# Nanobody variants against a probable inosine/xanthosine triphosphatase

Target, a probable inosine/xanthosine triphosphatase: MQIQVGSQNPTKIQAVKEMFPNIDVIGVQAESGVSAQPFSDEETKLGAITRAKYCAMNNPYTIGVGLEGGVMYIDNELYLCNWGALVTPENDIITASGARIKIPNDVEEGLLKNIELGELMDTYAEKKDVSKKEGAIGIFTNQLITRKEMFRHVVTLLKGQWMLLNSNNH

Starting nanobody, numbered sequentially along the chain: EVQLVESGGGLVQPGGSLTLSCAASGFNFSAYTMAWYRQAPGKKRELVAYITRRGLINYMKSVKGRFTISRDNAKNSVYLQMNSLRAEDTAVYYCAAASFAYDKLYWGQGTLVTVSS

Structure prediction before any mutation:
Amino acid sequence: MQIQVGSQNPTKIQAVKEMFPNIDVIGVQAESGVSAQPFSDEETKLGAITRAKYCAMNNPYTIGVGLEGGVMYIDNELYLCNWGALVTPENDIITASGARIKIPNDVEEGLLKNIELGELMDTYAEKKDVSKKEGAIGIFTNQLITRKEMFRHVVTLLKGQWMLLNSNNH
Amino acid sequence: EVQLVESGGGLVQPGGSLTLSCAASGFNFSAYTMAWYRQAPGKKRELVAYITRRGLINYMKSVKGRFTISRDNAKNSVYLQMNSLRAEDTAVYYCAAASFAYDKLYWGQGTLVTVSS
């Protein structure tokens, strides 16, 4: 009985471990099936689902978890988005989205030229003389929110929905 | 208090059969995935078979076609019918109950199965 996270990123794996402390949690490499830089809620959500489904199919009795970051527009404003998916062995799919935070439009030009968000955030942080440790979420919250906290919030939403769907069984 | 009590283990000759039973109490049995695990000496504990609350069944490759898992929600029990037993099936067999959503995992104490002439 285990949970597989569709990423080898230690921060994502640890976020899941903190929400499921009594279950074996491992990270595996999984393809998202979407672009390296998703540009919508829909594309980012699909990436999370694809990773979670891949994990759920790897071994008997495996829960798949996928976490995908991207960007999106609300009107003419660029926002960070992130999505999570949880897939059960019975192919139940639970999804959630976490933090939304505005990203300056000058970052948009780099994204349209296929420069990855992480690289653009490094450049932005250097120009502003601020820490780049936690990427966009850290830069635009003055390090008040870590990447692990961002991912854990999505995992909390997934767990809560799953518990609610099973609440009459406990 | 949650309890999982295995029974039906013992000594059997190769090619023989055994039925393992696990009686459960202290939780909502019908809402849990039930599983059998086994651990041979010097080996890691491995999943043998599971049956979900909705009846999805899976087996490890080496036992598929020889072992059958079933559950009886009215009796709060899960079973493992083991046929065509082989020496490599010798292990301590454990009943397990899981609810991933509630981060619950319960284990029985185990029952020994020995396949030997």

All structures and shifts in binding were predicted by a computational model, and none was measured.

## Trial 1: R to Q at position 53

With R to Q at position 53, in CDR2, predicted binding improved over the starting design. R53 had hydrogen-bonded to the target's helical residue N166, which Q53 only grazed. Elsewhere, the binder's D103 gained packing against target P21 and a backbone hydrogen bond to target N22. The shorter, neutral side chain may have let CDR3 settle more favorably, though that link was indirect. The Q53 variant became the incumbent.

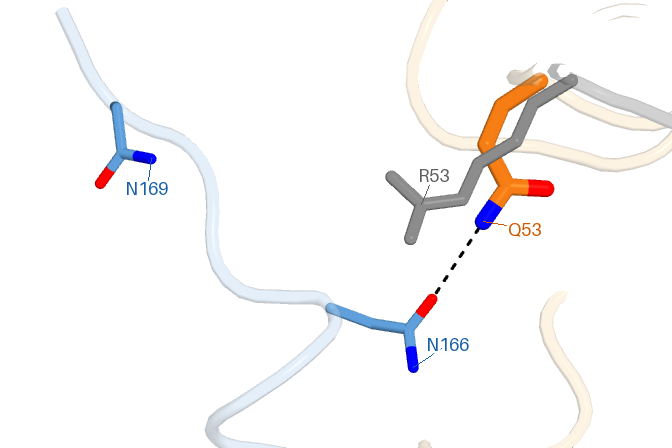
R to Q at position 53, with the old side chain in gray, the new one in orange and target residues N166 and N169 in blue. In every panel, a dashed line is a polar contact in that particular model; the text follows the consensus of the predictions, so the two can differ.

## Trial 2: F to W at position 100 and D to M at position 103

Changing F to W at position 100 and D to M at position 103 rendered the binder far less potent in the prediction. In the incumbent's CDR3, F100 lay against the target's hydrophobic M1, I23, I63 and W162, while D103 packed along target F20, P21 and N22 and hydrogen-bonded to N22. The variant could not be placed reliably. Tryptophan added bulk and methionine removed a polar group, so either could have been responsible. Neither was kept.

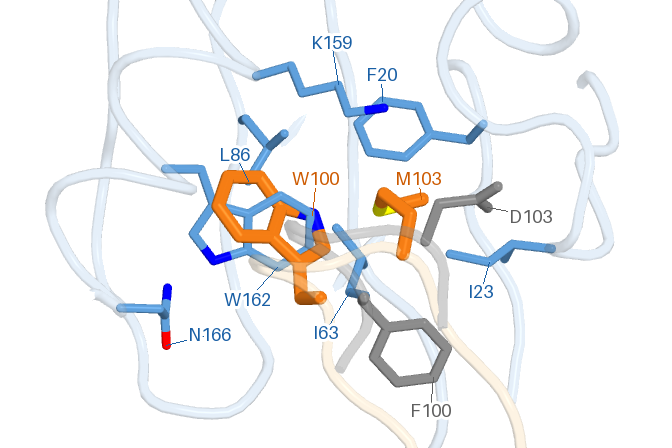
F to W at position 100 and D to M at position 103, overlaid on the incumbent's pose near target F20, I23, I63 and W162.

## Trial 3: N to E at position 58

Predicted binding after N to E at position 58 was sharply reduced. N58, in CDR2, had only brushed the target's P60, and the variant had no dependable pose. So light a contact did not explain so large a loss, although a longer, charged side chain may have been hard to accommodate beside the proline. N58 stayed.

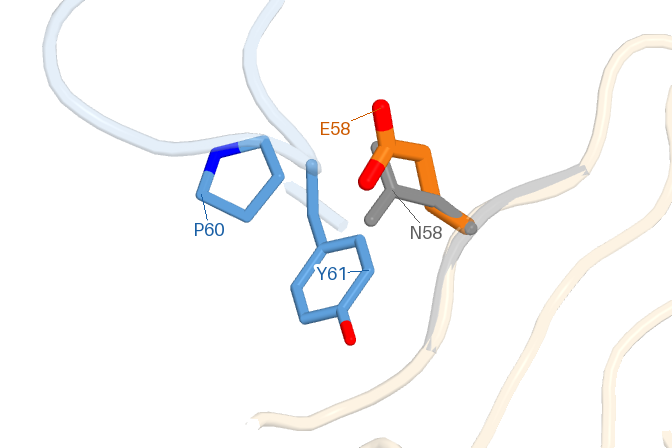
N to E at position 58, overlaid on the incumbent's pose beside target P60 and Y61.

## Trial 4: R to A at position 54

By the model's reckoning, R to A at position 54 gave a far weaker binder than the incumbent. R54, in CDR2, had packed against the target's E90 and formed salt bridges with E90 and D92. No trustworthy pose emerged for the variant. Alanine has neither the reach nor the charge to pair with these acidic residues, which probably accounted for the loss. R54 was retained.

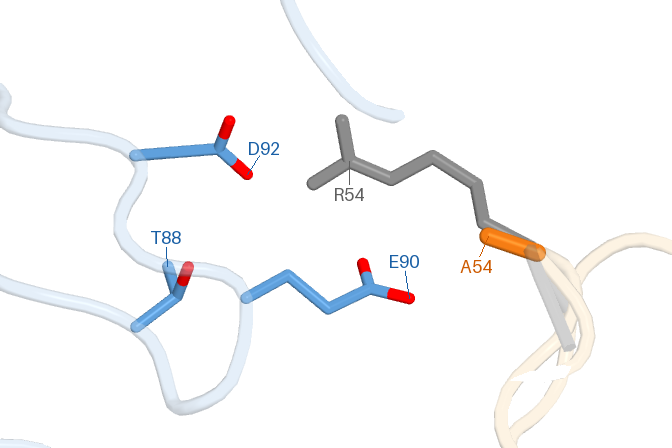
R to A at position 54, overlaid on the incumbent's pose with target T88, E90 and D92.

## Trial 5: F to I at position 100

With F to I at position 100, modelled binding improved. Like phenylalanine, I100 packed against the target's I23, I63 and W162, but it contacted I3 in place of M1. The neighboring binder residue A101 lost its packing against target N166. Isoleucine preserved the hydrophobic character in a smaller, branched shape, which may have fitted this cluster better than a flat ring. I100 joined Q53 in the incumbent.

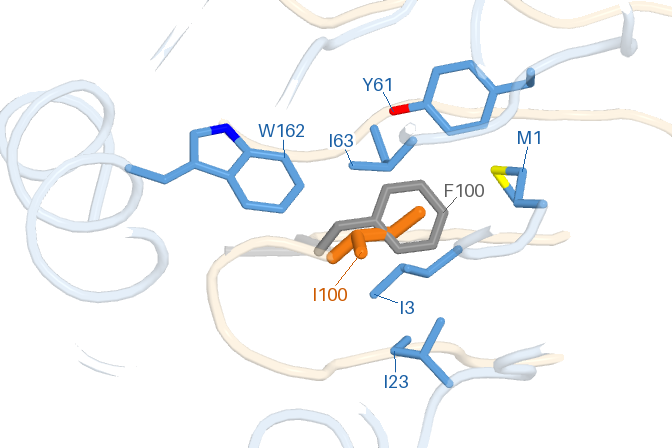
F to I at position 100, among target M1, I3, I23, I63 and W162.

## Trial 6: D to I at position 103

Changing D to I at position 103 left the binder with much lower predicted potency. D103 had rested against the target loop of F20, P21 and N22, with hydrogen bonds to N22 that included one to its backbone. The model found no convincing placement for the variant. An isoleucine side chain cannot form hydrogen bonds, so the result suggested that this loop needed a polar partner. The change was dropped.

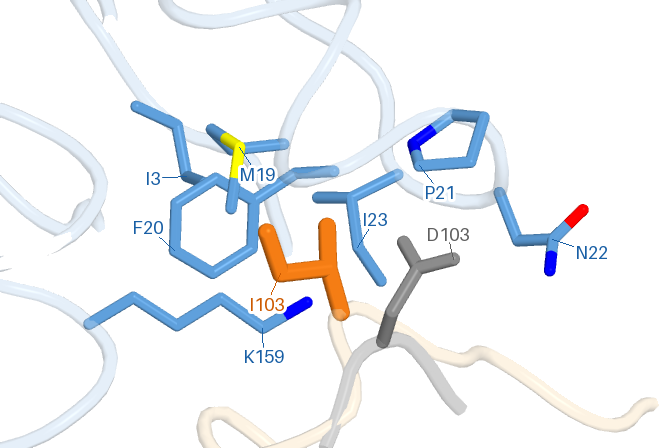
D to I at position 103, overlaid on the incumbent's pose near target F20, P21, N22 and K159.

## Trial 7: T to S at position 52 and Y to P at position 102

After T to S at position 52 and Y to P at position 102, computed binding fell steeply. T52, in CDR2, had packed against and hydrogen-bonded to target E90. Y102, in CDR3, had hydrogen-bonded to the backbone of target M163 and lain against M163 and H170. The variant's pose was uncertain. Serine kept a hydroxyl, whereas proline removed the aromatic side chain and constrained the backbone, making it the likelier cause, though the trial did not separate them. Both were discarded.

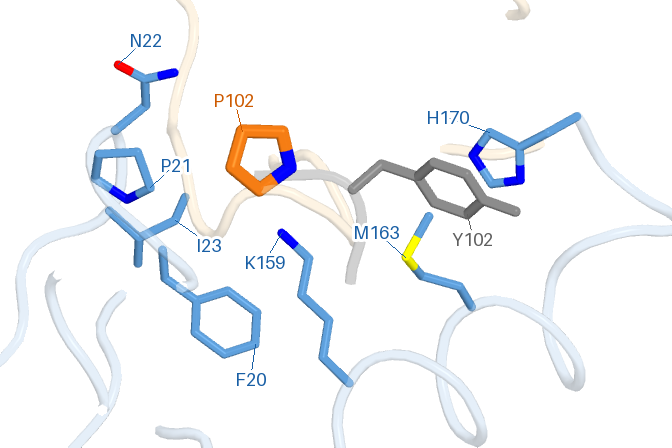
Y to P at position 102, overlaid on the incumbent's pose with target K159, M163 and H170.

## Trial 8: A to S at position 31 and I to Y at position 100

The model judged the variant with A to S at position 31 and I to Y at position 100 a much weaker binder than the incumbent. A31, in CDR1, had contacted the target's terminal N169 and H170, while I100 sat among target I3, I23, I63 and W162. No reliable complex was predicted. A large ring bearing a hydroxyl may have suited that hydrophobic cluster poorly, but a cost from serine could not be excluded. The incumbent stood.

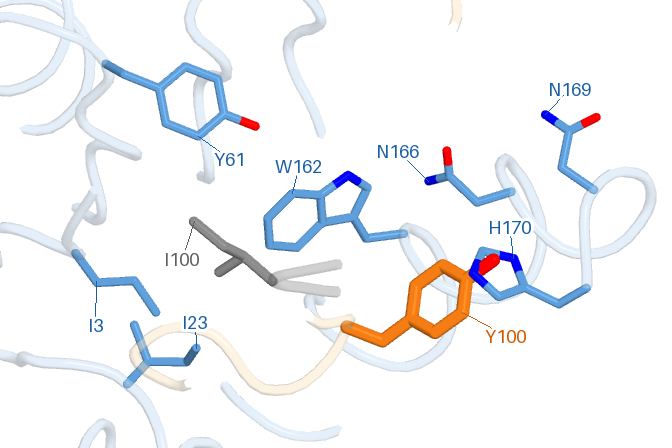
I to Y at position 100, overlaid on the incumbent's pose near target I3, I23, Y61 and W162.

## Trial 9: I to W at position 100

With I to W at position 100, predicted binding weakened greatly. I100 had fitted against target I3, I23, I63 and W162, whereas the tryptophan variant could not be positioned with confidence. Since isoleucine had outperformed phenylalanine, and every variant with tyrosine or tryptophan here had fared badly, the site appeared to have limited room. I100 remained.

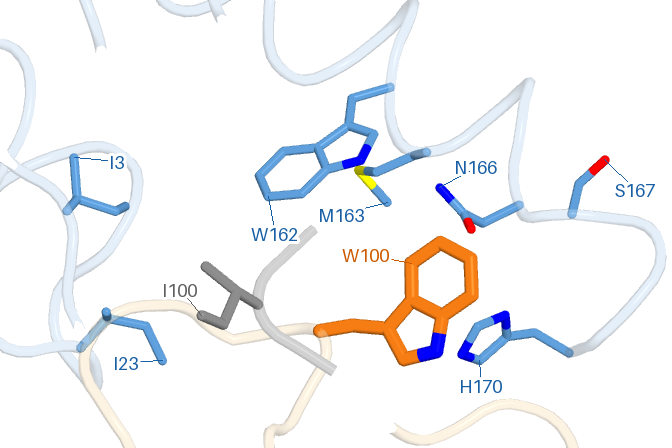
I to W at position 100, overlaid on the incumbent's pose among target I3, I23, W162 and M163.

## Trial 10: T to L at position 33 and L to H at position 105

Together, T to L at position 33 and L to H at position 105 rendered the binder more potent in the model. In CDR1, T33 had made no consistent contact, but L33 reached the target's P89. In CDR3, L105 had only skimmed target N22 and I23, and H105 packed against N22. Both pairings were chemically plausible, placing a nonpolar side chain on a proline and a polar ring beside an amide.

Other contacts shifted too. Binder L47 gained packing against target M1, binder T52 met target P89, and binder R54 gained a backbone hydrogen bond to target E90. The binder's L56, I100 and D103 lost packing against target P89, I3 and F20, respectively. This trial alone could not assign the credit, and both changes entered the incumbent.

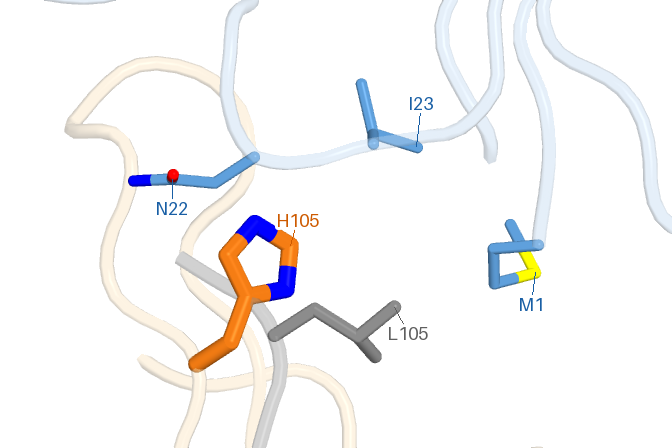
L to H at position 105, beside target M1, N22 and I23.

## Trial 11: L to T at position 33

Expected binding after L to T at position 33 was greatly reduced. This reversal, which left H105 in place, removed the packing of position 33 against target P89. The binder also lost the recent gains of L47, T52 and R54 with target M1, P89 and E90. Leucine therefore mattered in its own right, probably by bridging a gap that threonine could not span and steadying the surrounding interface. L33 was kept.

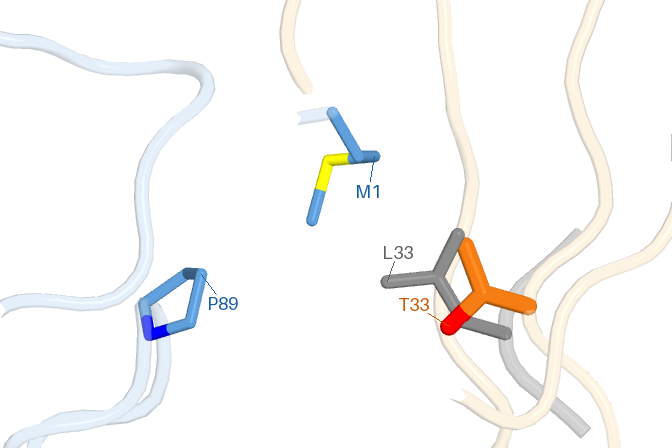
L to T at position 33, with target M1 and P89.

## Trial 12: R to A at position 54

By the model's estimate, R to A at position 54, now alongside L33, I100 and H105, gave a weaker binder than the incumbent. A54 retained the backbone hydrogen bond to target E90 but lost the packing against E90 and the salt bridges with E90 and D92. The penalty was smaller than in trial 4, perhaps because the rest of the interface now held the pose better. Both trials supported a positive side chain here, and R54 stayed.

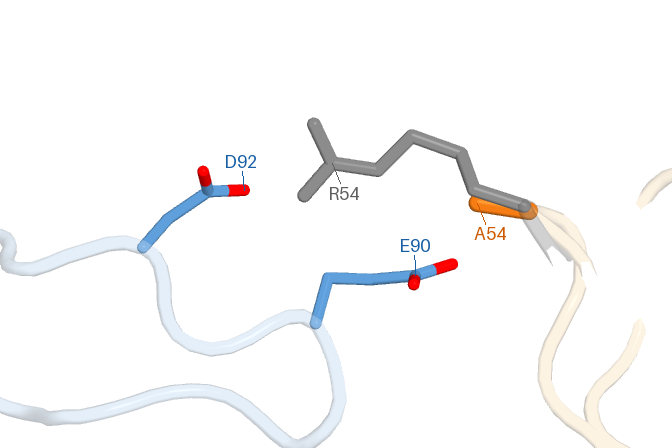
R to A at position 54, with target E90 and D92.

## Trial 13: A to Y at position 31

With A to Y at position 31, predicted binding held about steady. Alanine and tyrosine both packed against N169, near the end of the target chain. The ring found no additional partner, which suggested an open edge where bulk was tolerated without benefit. The incumbent kept A31.

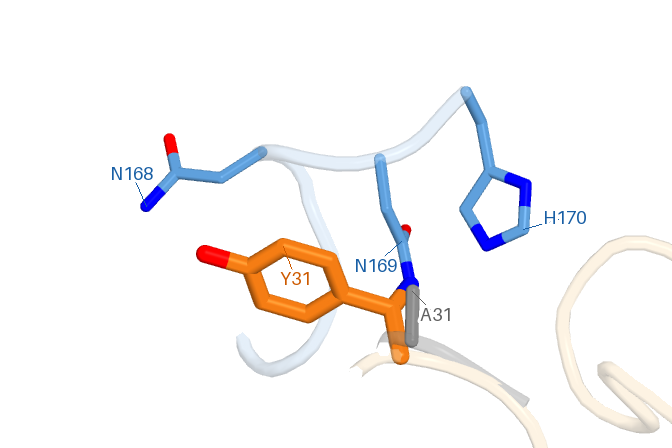
A to Y at position 31, near target N168, N169 and H170.

## Trial 14: Y to F at position 32 and Y to L at position 59

Changing Y to F at position 32 and Y to L at position 59 left modelled potency essentially the same. Position 32, in CDR1, made only glancing contact with target H170 before and after. Position 59, in CDR2, kept its hydrogen bond to target Y61, which came from the binder's backbone. Neither tyrosine side chain appeared to contribute much to the interface, and neither change was adopted.

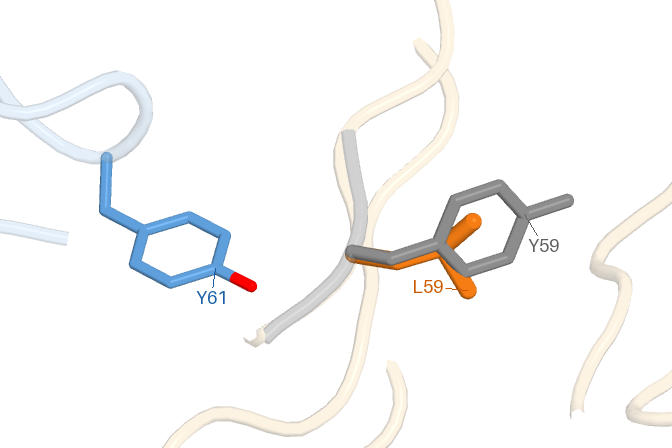
Y to L at position 59, beside target Y61.

## Trial 15: D to T at position 103

Computed binding after D to T at position 103 was much reduced. In this incumbent, D103 made a backbone hydrogen bond to target N22 and a salt bridge with K159 on a target helix. The variant yielded no credible pose. Threonine is polar but uncharged, so polarity alone seemed insufficient. The carboxylate probably mattered, although threonine's branching may also have disturbed the loop. D103 was retained.

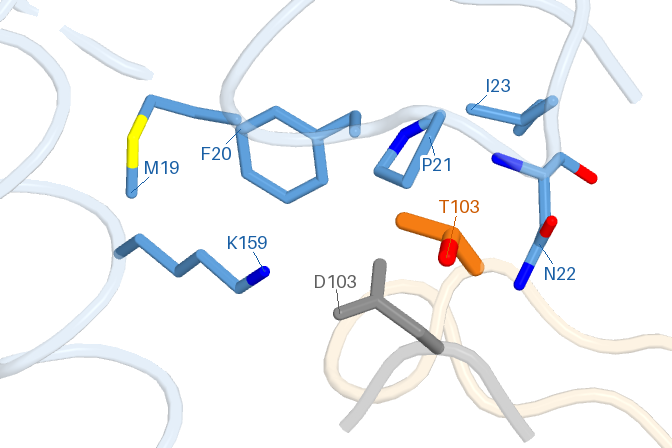
D to T at position 103, overlaid on the incumbent's pose with target F20, P21, N22 and K159.

## Trial 16: N to S at position 28 and D to M at position 103

The model rated the variant with N to S at position 28 and D to M at position 103 a far weaker binder than the incumbent. N28, in CDR1, had scarcely reached target N168, whereas D103 engaged target N22 and K159. The new contacts could not be established reliably. Loss of the aspartate was the likelier cause, given the other results at position 103, but the serine was not tested alone. Neither change was carried forward.

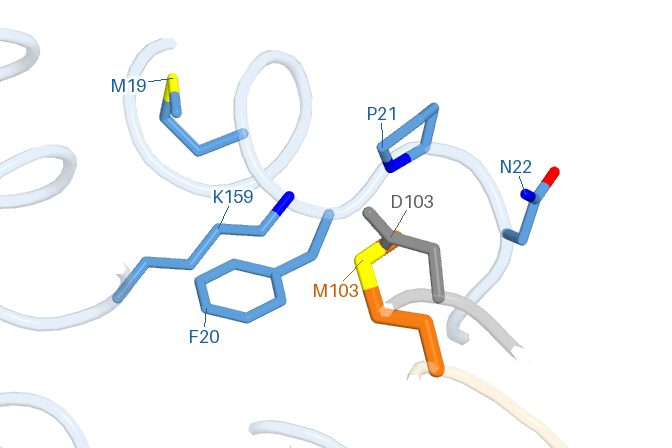
D to M at position 103, near target M19, F20, P21, N22 and K159.

## Trial 17: Y to D at position 102

With Y to D at position 102, modelled binding weakened. D102 still packed against target M163, but it lost tyrosine's hydrogen bond to the M163 backbone and its packing against target N166 and H170. Aspartate was probably too short to cover this stretch of helix and the tail beyond it. Y102 stayed.

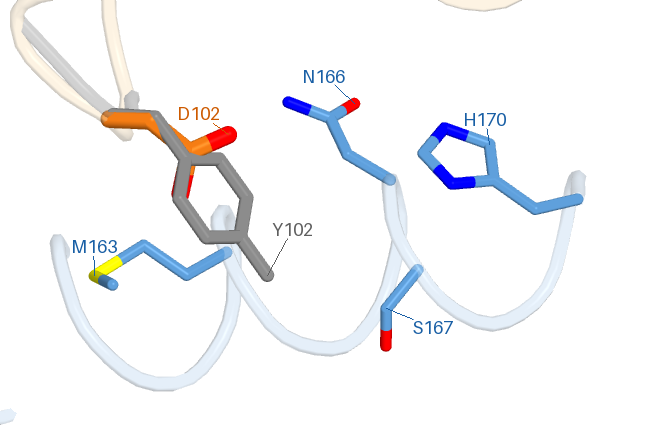
Y to D at position 102, with target M163, N166, S167 and H170.

## Trial 18: Q to R at position 53 and Y to R at position 102

The combination of Q to R at position 53 and Y to R at position 102 rendered the binder less potent in the prediction. Q53 had made a backbone hydrogen bond to target E90. R53 instead formed a salt bridge with E90, hydrogen-bonded to target N166 and the L165 backbone, and packed against N166. R102 preserved tyrosine's hydrogen bond and packing with target M163 but lost N166 and H170.

Elsewhere, binder V48 gained a backbone hydrogen bond to target Y61, binder N58 moved from target P60 to Y61, and binder D103 gained packing against target N22. Binder Y50 lost its hydrogen bond to the backbone of target P60. The added polar contacts evidently did not offset the costs. Trials 1 and 17 suggested that either change could have contributed, and neither was kept.

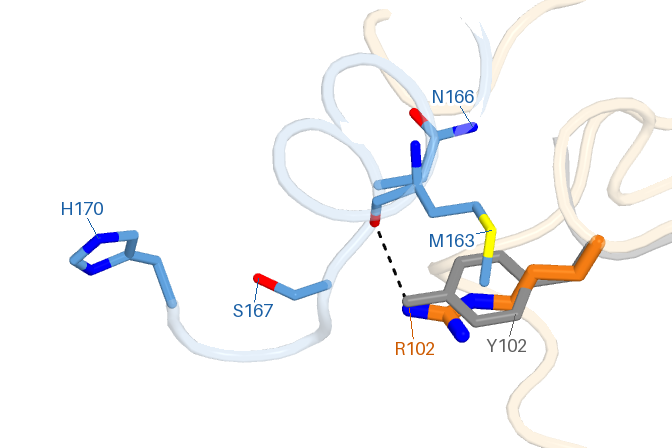
Y to R at position 102, with target M163, N166, S167 and H170.

## The design with L33, Q53, I100 and H105

The best design overall was the incumbent from trial 10: EVQLVESGGGLVQPGGSLTLSCAASGFNFSAYLMAWYRQAPGKKRELVAYITQRGLINYMKSVKGRFTISRDNAKNSVYLQMNSLRAEDTAVYYCAAASIAYDKHYWGQGTLVTVSS

It carried T to L at position 33, R to Q at position 53, F to I at position 100 and L to H at position 105. Its predicted binding was far better than that of the starting design, and its interface was modelled with moderate confidence.

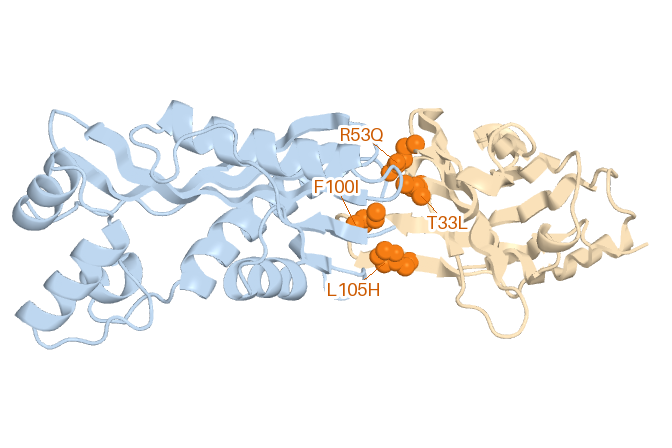
The whole final complex, with the target in pale blue, the binder in pale orange and the side chains that differ from the start as orange spheres.

## What the predictions favored against this target

In CDR3, the predictions favored a compact hydrophobic residue at position 100, with isoleucine fitting among target M1, I23, I63 and W162. They favored tyrosine at position 102, spanning target M163, N166 and H170, and aspartate at position 103, beside target N22 and K159. Around target P89, E90 and D92, they favored leucine at position 33 for packing and arginine at position 54 for charge pairing, with neutral glutamine preferred to arginine at position 53.

The binder's Y37, L47, Y50 and M60 also contacted the target patch of M1, P60 and Y61, but were never varied, and the separate value of T52 and H105 remained unresolved. Positions 31, 32 and 59 accepted tyrosine, phenylalanine and leucine, respectively, without predicted gain.

The predictions argued against tryptophan or tyrosine at position 100, uncharged residues at position 103, threonine at position 33, alanine at position 54 and glutamate at position 58. Every variant that replaced Y102 was also predicted to bind more weakly.